Target, a DksA/TraR C4-type zinc finger domain protein from the Parcubacteria group: MDKIEQEKLLKSLKEEEKTILVELNELARKNPKAEGDFNVPFIDEGNSLDENAREITEFERTKVIVDNLEKRSKDIRASIEKLEKGTYGQCEKCSIKIDTERLKVVPAARFCISCAKIYSHEV

Starting binder, a 90-residue miniprotein: SELAEDVREYIRENLLIILYRAAKKILEEGEEKELAEEVLKLLREGKTEEAYRLYVDEFGEEAFREAVKDFLERYYPVSNYEEILKEVFQ

Here is the predicted structure of the unmutated complex.
Amino acid sequence: MDKIEQEKLLKSLKEEEKTILVELNELARKNPKAEGDFNVPFIDEGNSLDENAREITEFERTKVIVDNLEKRSKDIRASIEKLEKGTYGQCEKCSIKIDTERLKVVPAARFCISCAKIYSHEV
Amino acid sequence: SELAEDVREYIRENLLIILYRAAKKILEEGEEKELAEEVLKLLREGKTEEAYRLYVDEFGEEAFREAVKDFLERYYPVSNYEEILKEVFQ
């Protein structure tokens, strides 16, 4: 991957990270933790059920989505760090360059295809 | 091909986010907001495969393919994937 392509990828990864942070902030503002007496800016669609039980359910409703977004954010940050360090696109086990066509589709790939087959069981 | 299998696994690993963003776009711009809310409900419950099936059944496979393209285009133009995506979606 040449220097121009790496700069475009770095910019794209930083923009995706910003998008994820916006998504996480929207979910956090909509569903604050049920810790203590909070009821702020959650909007109920005209239901008059028990407020505490409902707020706990709403928090649990967003946790799965939040966890997925946070995982992707961490993967993106790791790729950004590799780009800044000059190690992006190298297999973490054998250090050969990962195929450019693979990286264009799976930017966060850690291993070449051969090593991925061997080391995928360690995840 | 091995690359197509890699791409299918990558899509599977990110399926929840793909569907989350697709459903949000419908809520912002679309007509079937109740169906989009149902997709979001399933995603919140961790029922990602059920959310996928509901999305495809109600909005079509082409809409799902567009959601996947939107997800992948965050990094590179889709034209770089065209042949691989044909294999992936078959």

The site combines the target's helical surfaces around E16, E23, I65 and R72 with a hydrophobic stretch, V105 to P107. The binder meets it mainly through helices 1 and 4. Every structure and outcome here is a model's plausible estimate, and nothing has been measured. Each mutant is built on and compared with the current lead, initially the starting binder, and all swaps are in the binder.

## Mutant 1

Binder Y10 hydrogen-bonds to target R72, Y20 rests against target E23 and I65, and R44 against target R61 and I65. What follows from Y10→L + Y20→R + R44→E?

Prediction: Binding weakens greatly. R20 forms a salt bridge with target E23, but binder R21 loses its own, so the arginines may be competing. L10 cannot keep the hydrogen bond, and E44 retains only target I65.

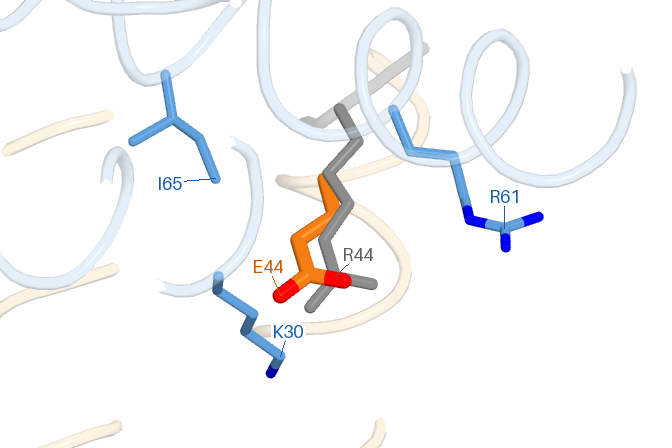
R44→E near target K30, R61 and I65, with the old side chain gray, the new orange and target residues blue. In every panel, a dashed line is a polar contact in that particular model; the text follows the consensus of the predictions, so the two can differ.

## Mutant 2

What about L16→S + R21→N + R74→Y + Y75→K? Binder L16 lies against target I65 and N68, both arginines pair with target E16, and Y75 contacts target L9, L13, R72 and P107.

Prediction: These swaps weaken binding severely, leaving no reliable binding arrangement. Plausibly, they strip an acidic patch of its partners while putting a charge among hydrophobic residues.

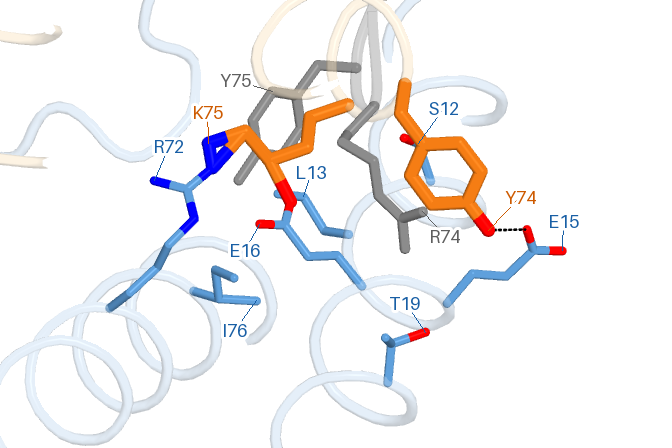
R74→Y + Y75→K near target L13, E16 and R72.

## Mutant 3

Binder E2 touches target I113 and K117, L16 covers target I65 and N68, and R21 pairs with target E16 and E23. How does E2→D + L16→A + R21→E fare?

Prediction: Binding is much weaker. D2 keeps a salt bridge to target K117, but A16 scarcely reaches the target, and E21 lies near target E16. Turning attraction into repulsion probably contributes.

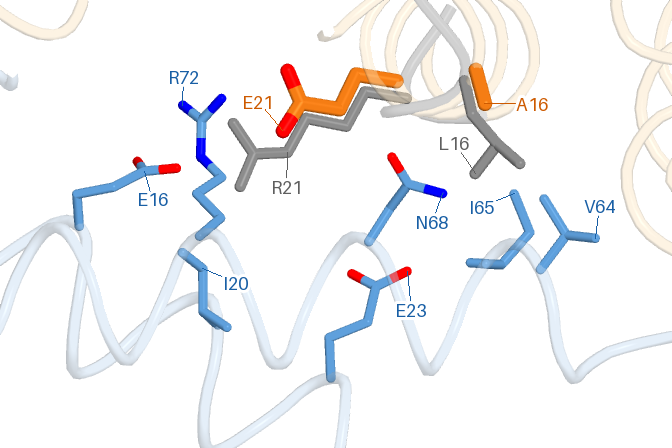
R21→E + L16→A near target E16, E23, I65 and N68.

## Mutant 4

What does L16→E + L72→T + Y75→I do? Binder L16 meets target I65 and N68, L72 grazes target V105, and Y75 hydrogen-bonds to target R72.

Prediction: Binding is essentially unchanged, and the lead stays. Binder E16 hydrogen-bonds to target N68, T72 meets target V105, and I75 keeps target L13 and P107 covered. New contacts may offset those lost.

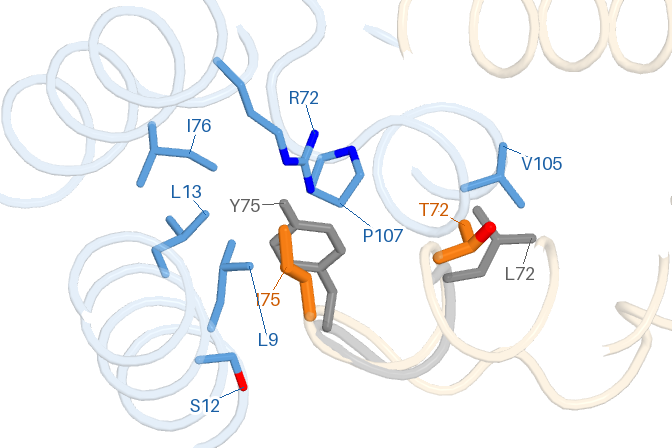
Y75→I + L72→T near target L13, R72, V105 and P107.

## Mutant 5

Binder L3 leans on target R102 and Y75 on target L9, L13 and P107, while F59 and P77 make no lasting contact. What comes of L3→P + F59→L + Y75→M + P77→Q?

Prediction: The set strengthens binding and becomes the current lead. M75 fits against target L13, E16 and P107, although the hydrogen bond to target R72 goes and P3 makes only glancing contact. Flexible methionine may suit this patch, but no swap is tested alone.

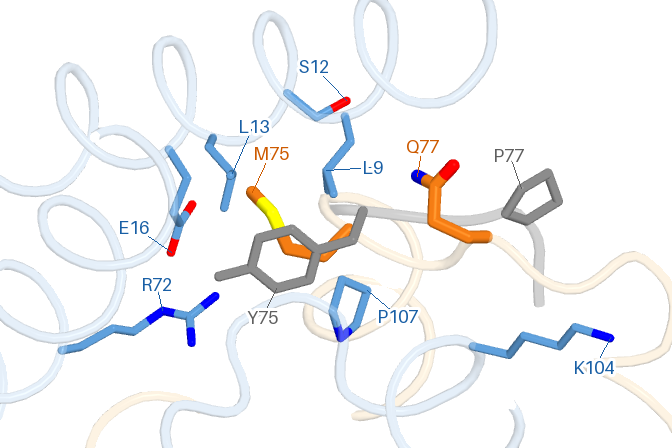
Y75→M + P77→Q near target L13, E16, K104 and P107.

## Mutant 6

Binder V7 sits against target V105, which I84 only brushes. Does V7→T + I84→A matter?

Prediction: Binding holds steady, and neither swap is kept. Both new residues skim target V105, suggesting that close packing here is dispensable.

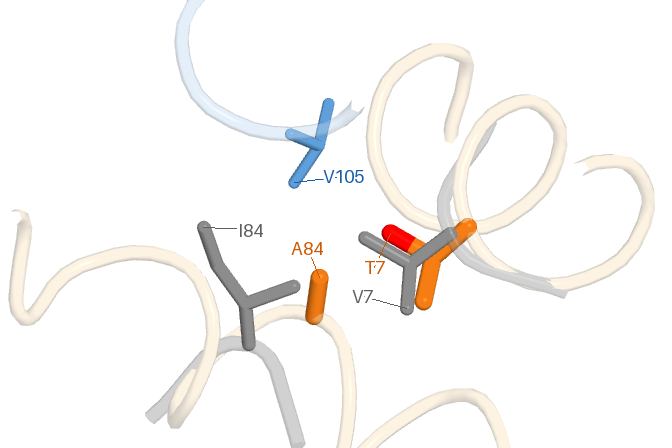
V7→T + I84→A beside target V105.

## Mutant 7

What happens with E13→K + I17→V + R44→H + M75→F? Binder E13 grazes target S120, I17 nestles among target N68, L69 and R72, R44 meets target R61, and M75 covers target L13, E16 and P107.

Prediction: Binding weakens sharply, and the binder cannot be placed with confidence. Valine may underfill one spot while rigid phenylalanine crowds another.

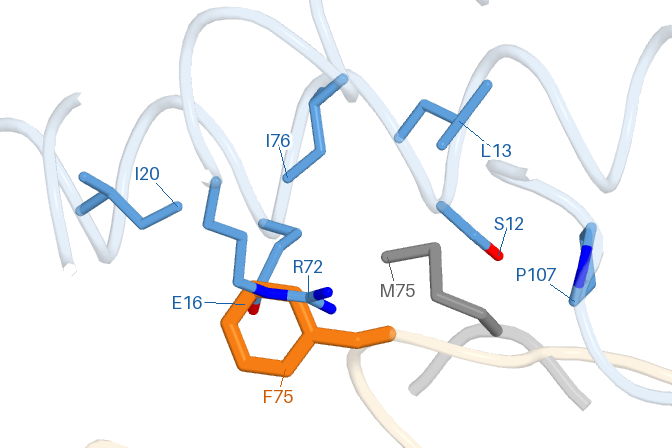
M75→F, laid onto the earlier pose, near target L13, E16 and P107.

## Mutant 8

On helix 2, binder L43 touches target I65, and R44 lies against the like-charged target R61. What is the effect of L43→W + R44→Y?

Prediction: The pair greatly weakens binding. Yet W43 contacts target R61 and I65, and Y44 contacts target E58 and R61. These contacts do not explain the loss.

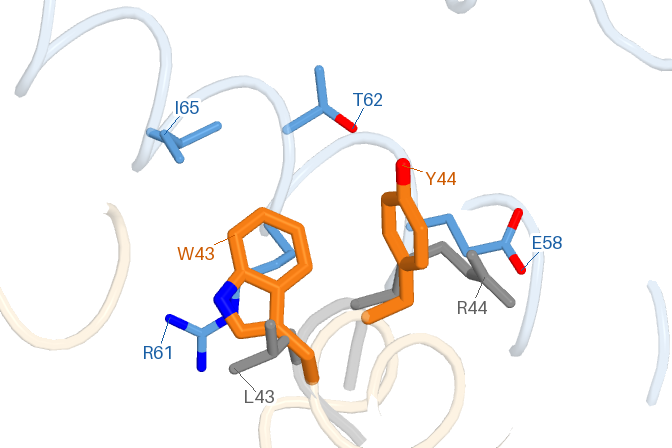
R44→Y + L43→W near target E58, R61 and I65, with the old binder laid onto the new pose.

## Mutant 9

Binder V7 touches target V105, L16 target I65, R74 target E16 and T19, and M75 target L13 and P107. Where does V7→I + L16→A + R74→N + M75→Y take us?

Prediction: Binding weakens. I7 keeps its contact, but A16 and N74 hardly reach the target, and the restored tyrosine finds no stable partner. Losing helix 4's salt bridge and packing is a likely cause.

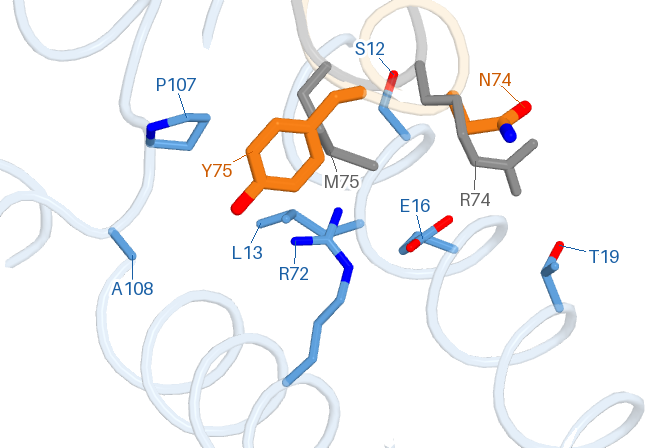
M75→Y + R74→N near target L13, E16, T19 and P107.

## Mutant 10

How about Y10→D + Y76→M? Binder Y10 hydrogen-bonds to target R72 and touches target V106, while loop residue Y76 rests on target V105.

Prediction: Binding strengthens, making this the current lead. D10 and M76 keep the valine contacts, though the hydrogen bond is lost. Binder Q77 gains a backbone hydrogen bond with target K104, and E13 a salt bridge with target K71. Smaller side chains may let their neighbours settle closer.

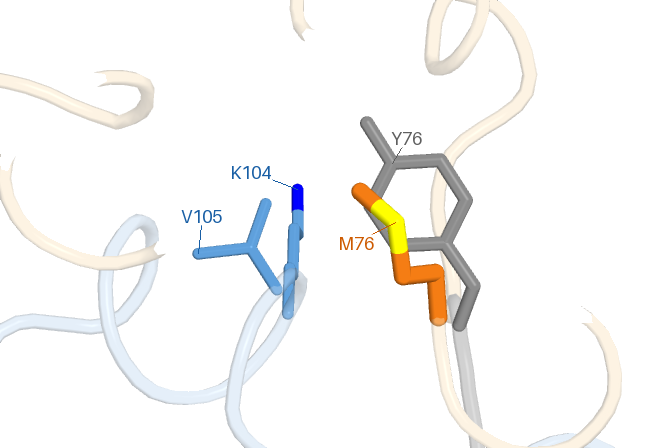
Y76→M beside target K104 and V105.

## Mutant 11

Binder F71 presses on target R72, which N14 brushes; L16 meets target I65 and N68, and R44 target R61. What should we expect of N14→Y + L16→R + R44→M + F71→S?

Prediction: Far weaker binding results. Y14, R16 and M44 all contact the target, but S71 does not. Removing the aromatic ring from target R72 may be part of the cost.

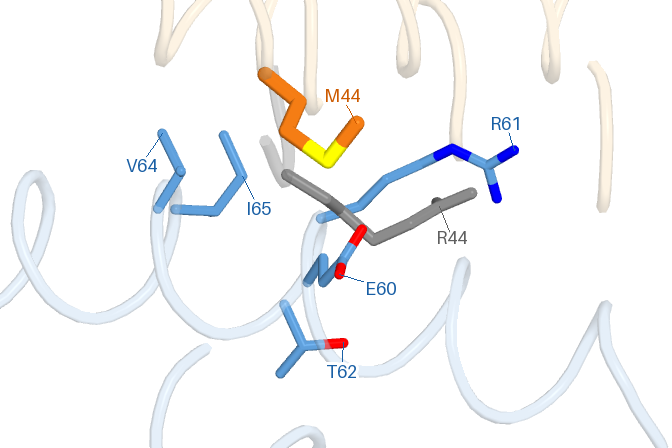
R44→M near target R61, V64 and I65.

## Mutant 12

On helix 1, binder I17 contacts target N68, L69 and R72, and Y20 spans target E23, L27 and I65. What does redistributing their bulk with I17→W + Y20→V do?

Prediction: It weakens binding drastically, and no trustworthy complex emerges. Tryptophan may be too large for its space, and valine too short to span tyrosine's partners.

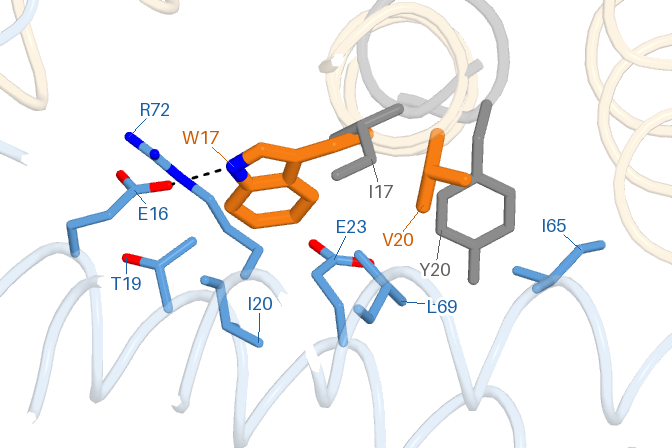
I17→W + Y20→V near target E23, I65, L69 and R72.

## Mutant 13

How does the target receive P3→F + L16→Y? Binder P3 just reaches target V105, while L16 lies on target I65 and N68.

Prediction: Binding weakens greatly. F3 gains target E101 and R102, while Y16 trades target I65 for V64. Glutamate makes that same trade harmlessly in mutant 4, so the contacts offer no clear explanation.

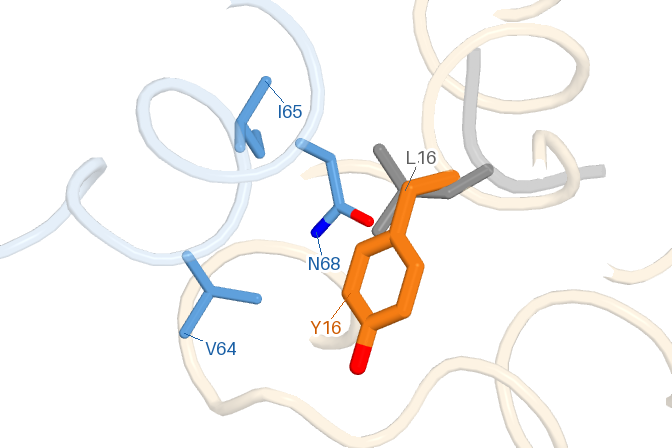
L16→Y beside target V64, I65 and N68.

## Mutant 14

Binder N14 skims target R72, and Q77 touches target L9 and K104, bonding to the latter backbone to backbone. What follows from N14→G + Q77→E?

Prediction: Binding is much weaker, and the binder shifts. G14 has no lasting contact, E77 only grazes target K104, and binder M76 and V78 lose packing. Glycine may loosen helix 1, or the altered loop may seat poorly.

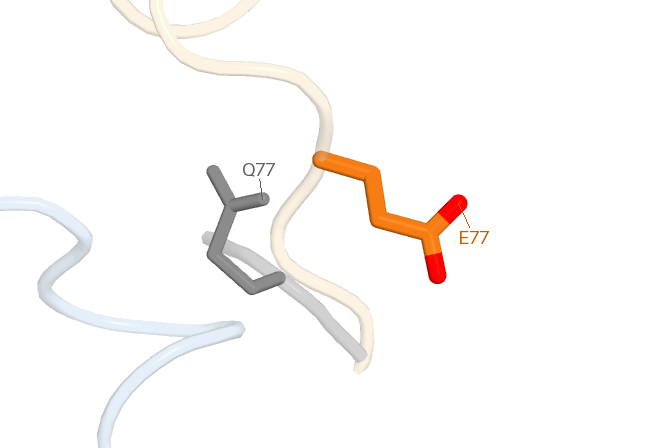
Q77→E, with the old binder laid onto the new pose and no target residue close enough to draw.

## Mutant 15

What does L16→Q + M75→L change? Binder L16 contacts target I65 and N68, and M75 contacts target S12, L13 and P107.

Prediction: The swaps weaken binding severely, and the binder moves. Q16 hydrogen-bonds to target N68, but L75 leaves methionine's patch, and F71 loses target R72. Since isoleucine is tolerated at 75, precise shape may matter beyond hydrophobicity.

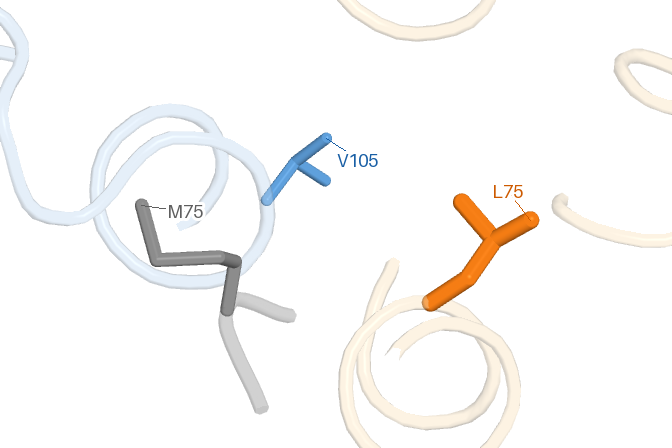
M75→L near target V105, with the old binder laid onto the new pose.

## Mutant 16

Binder E9 lightly touches target I113, A116 and K117, while R12 and E87 have no regular target partner. How does E9→L + R12→E + E87→A fare?

Prediction: It strengthens binding and becomes the current lead. Binder L9 settles onto target I113 and A116, while E12 and A87 stay out of contact. Matching a hydrophobic patch with leucine plausibly helps, though the other swaps could act indirectly.

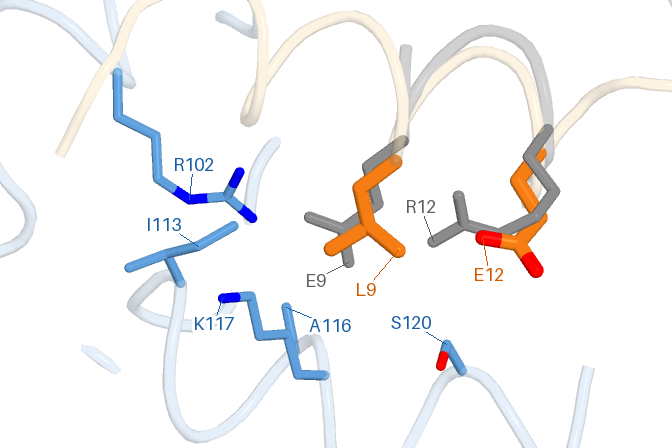
E9→L + R12→E near target I113, A116 and K117.

## Mutant 17

What comes of N14→H + V78→L? Binder N14 brushes target R72, and V78 rests on target K104 and V105.

Prediction: Binding weakens. H14 lies against target R72, but L78 loses target V105, and Q77 no longer packs against target K104. The longer leucine may disturb the loop's fit.

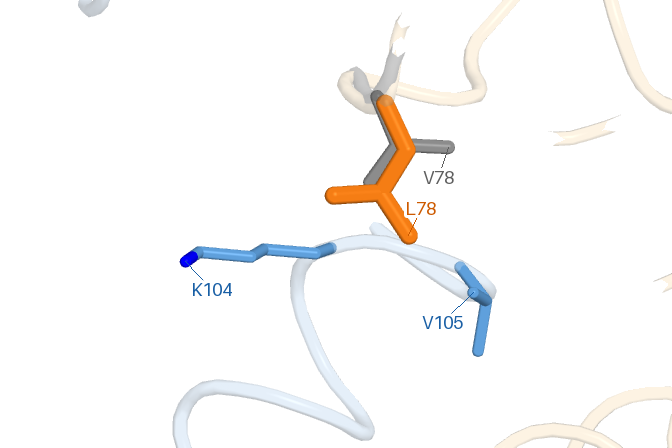
V78→L beside target K104 and V105.

## What does this target want?

The best design is mutant 16, which also carries the swaps of mutants 5 and 10. Together, they are predicted to strengthen binding greatly over the start.

Final binder: SEPAEDVRLDIEENLLIILYRAAKKILEEGEEKELAEEVLKLLREGKTEEAYRLYVDELGEEAFREAVKDFLERMMQVSNYEEILKAVFQ

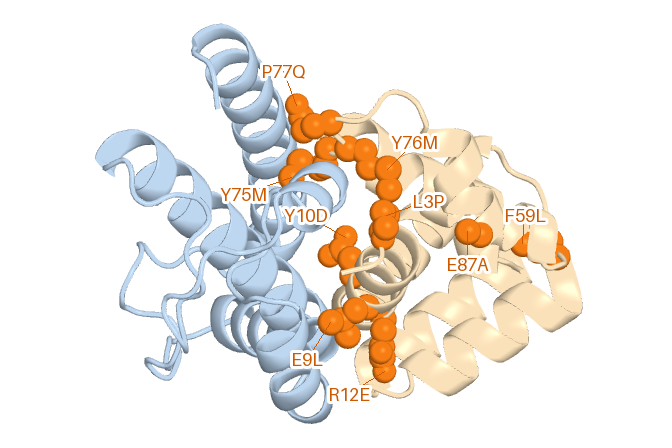
The final complex, with the target pale blue, the binder pale orange and side chains that differ from the start as orange spheres.

The predictions favor arginines at binder positions 21 and 74, facing the target's acidic patch around E16. They also favor keeping I17, Y20 and F71, whose aliphatic and aromatic surfaces cover the target helix from I65 to R72. Position 75 does best with methionine against target L13 and P107, and tolerates isoleucine. Position 16 keeps leucine on target I65, though one mutant accommodates glutamate.

Around this core, the favored binder has a hydrophobic L9 on target I113 and A116, an acidic D6 paired with target R102, and a small D10 by target V106. Its M76, Q77 and V78 loop lies along target K104 and V105.

The predictions discourage removing the arginines at 21 and 74, resizing 17 and 20, or putting lysine, leucine or an aromatic residue at 75. Every mutant replacing binder N14 or R44 is also predicted to bind more weakly, even though N14 ends up with little contact and R44 sits near a like charge. Because the swaps always come in groups, each of these preferences remains an inference.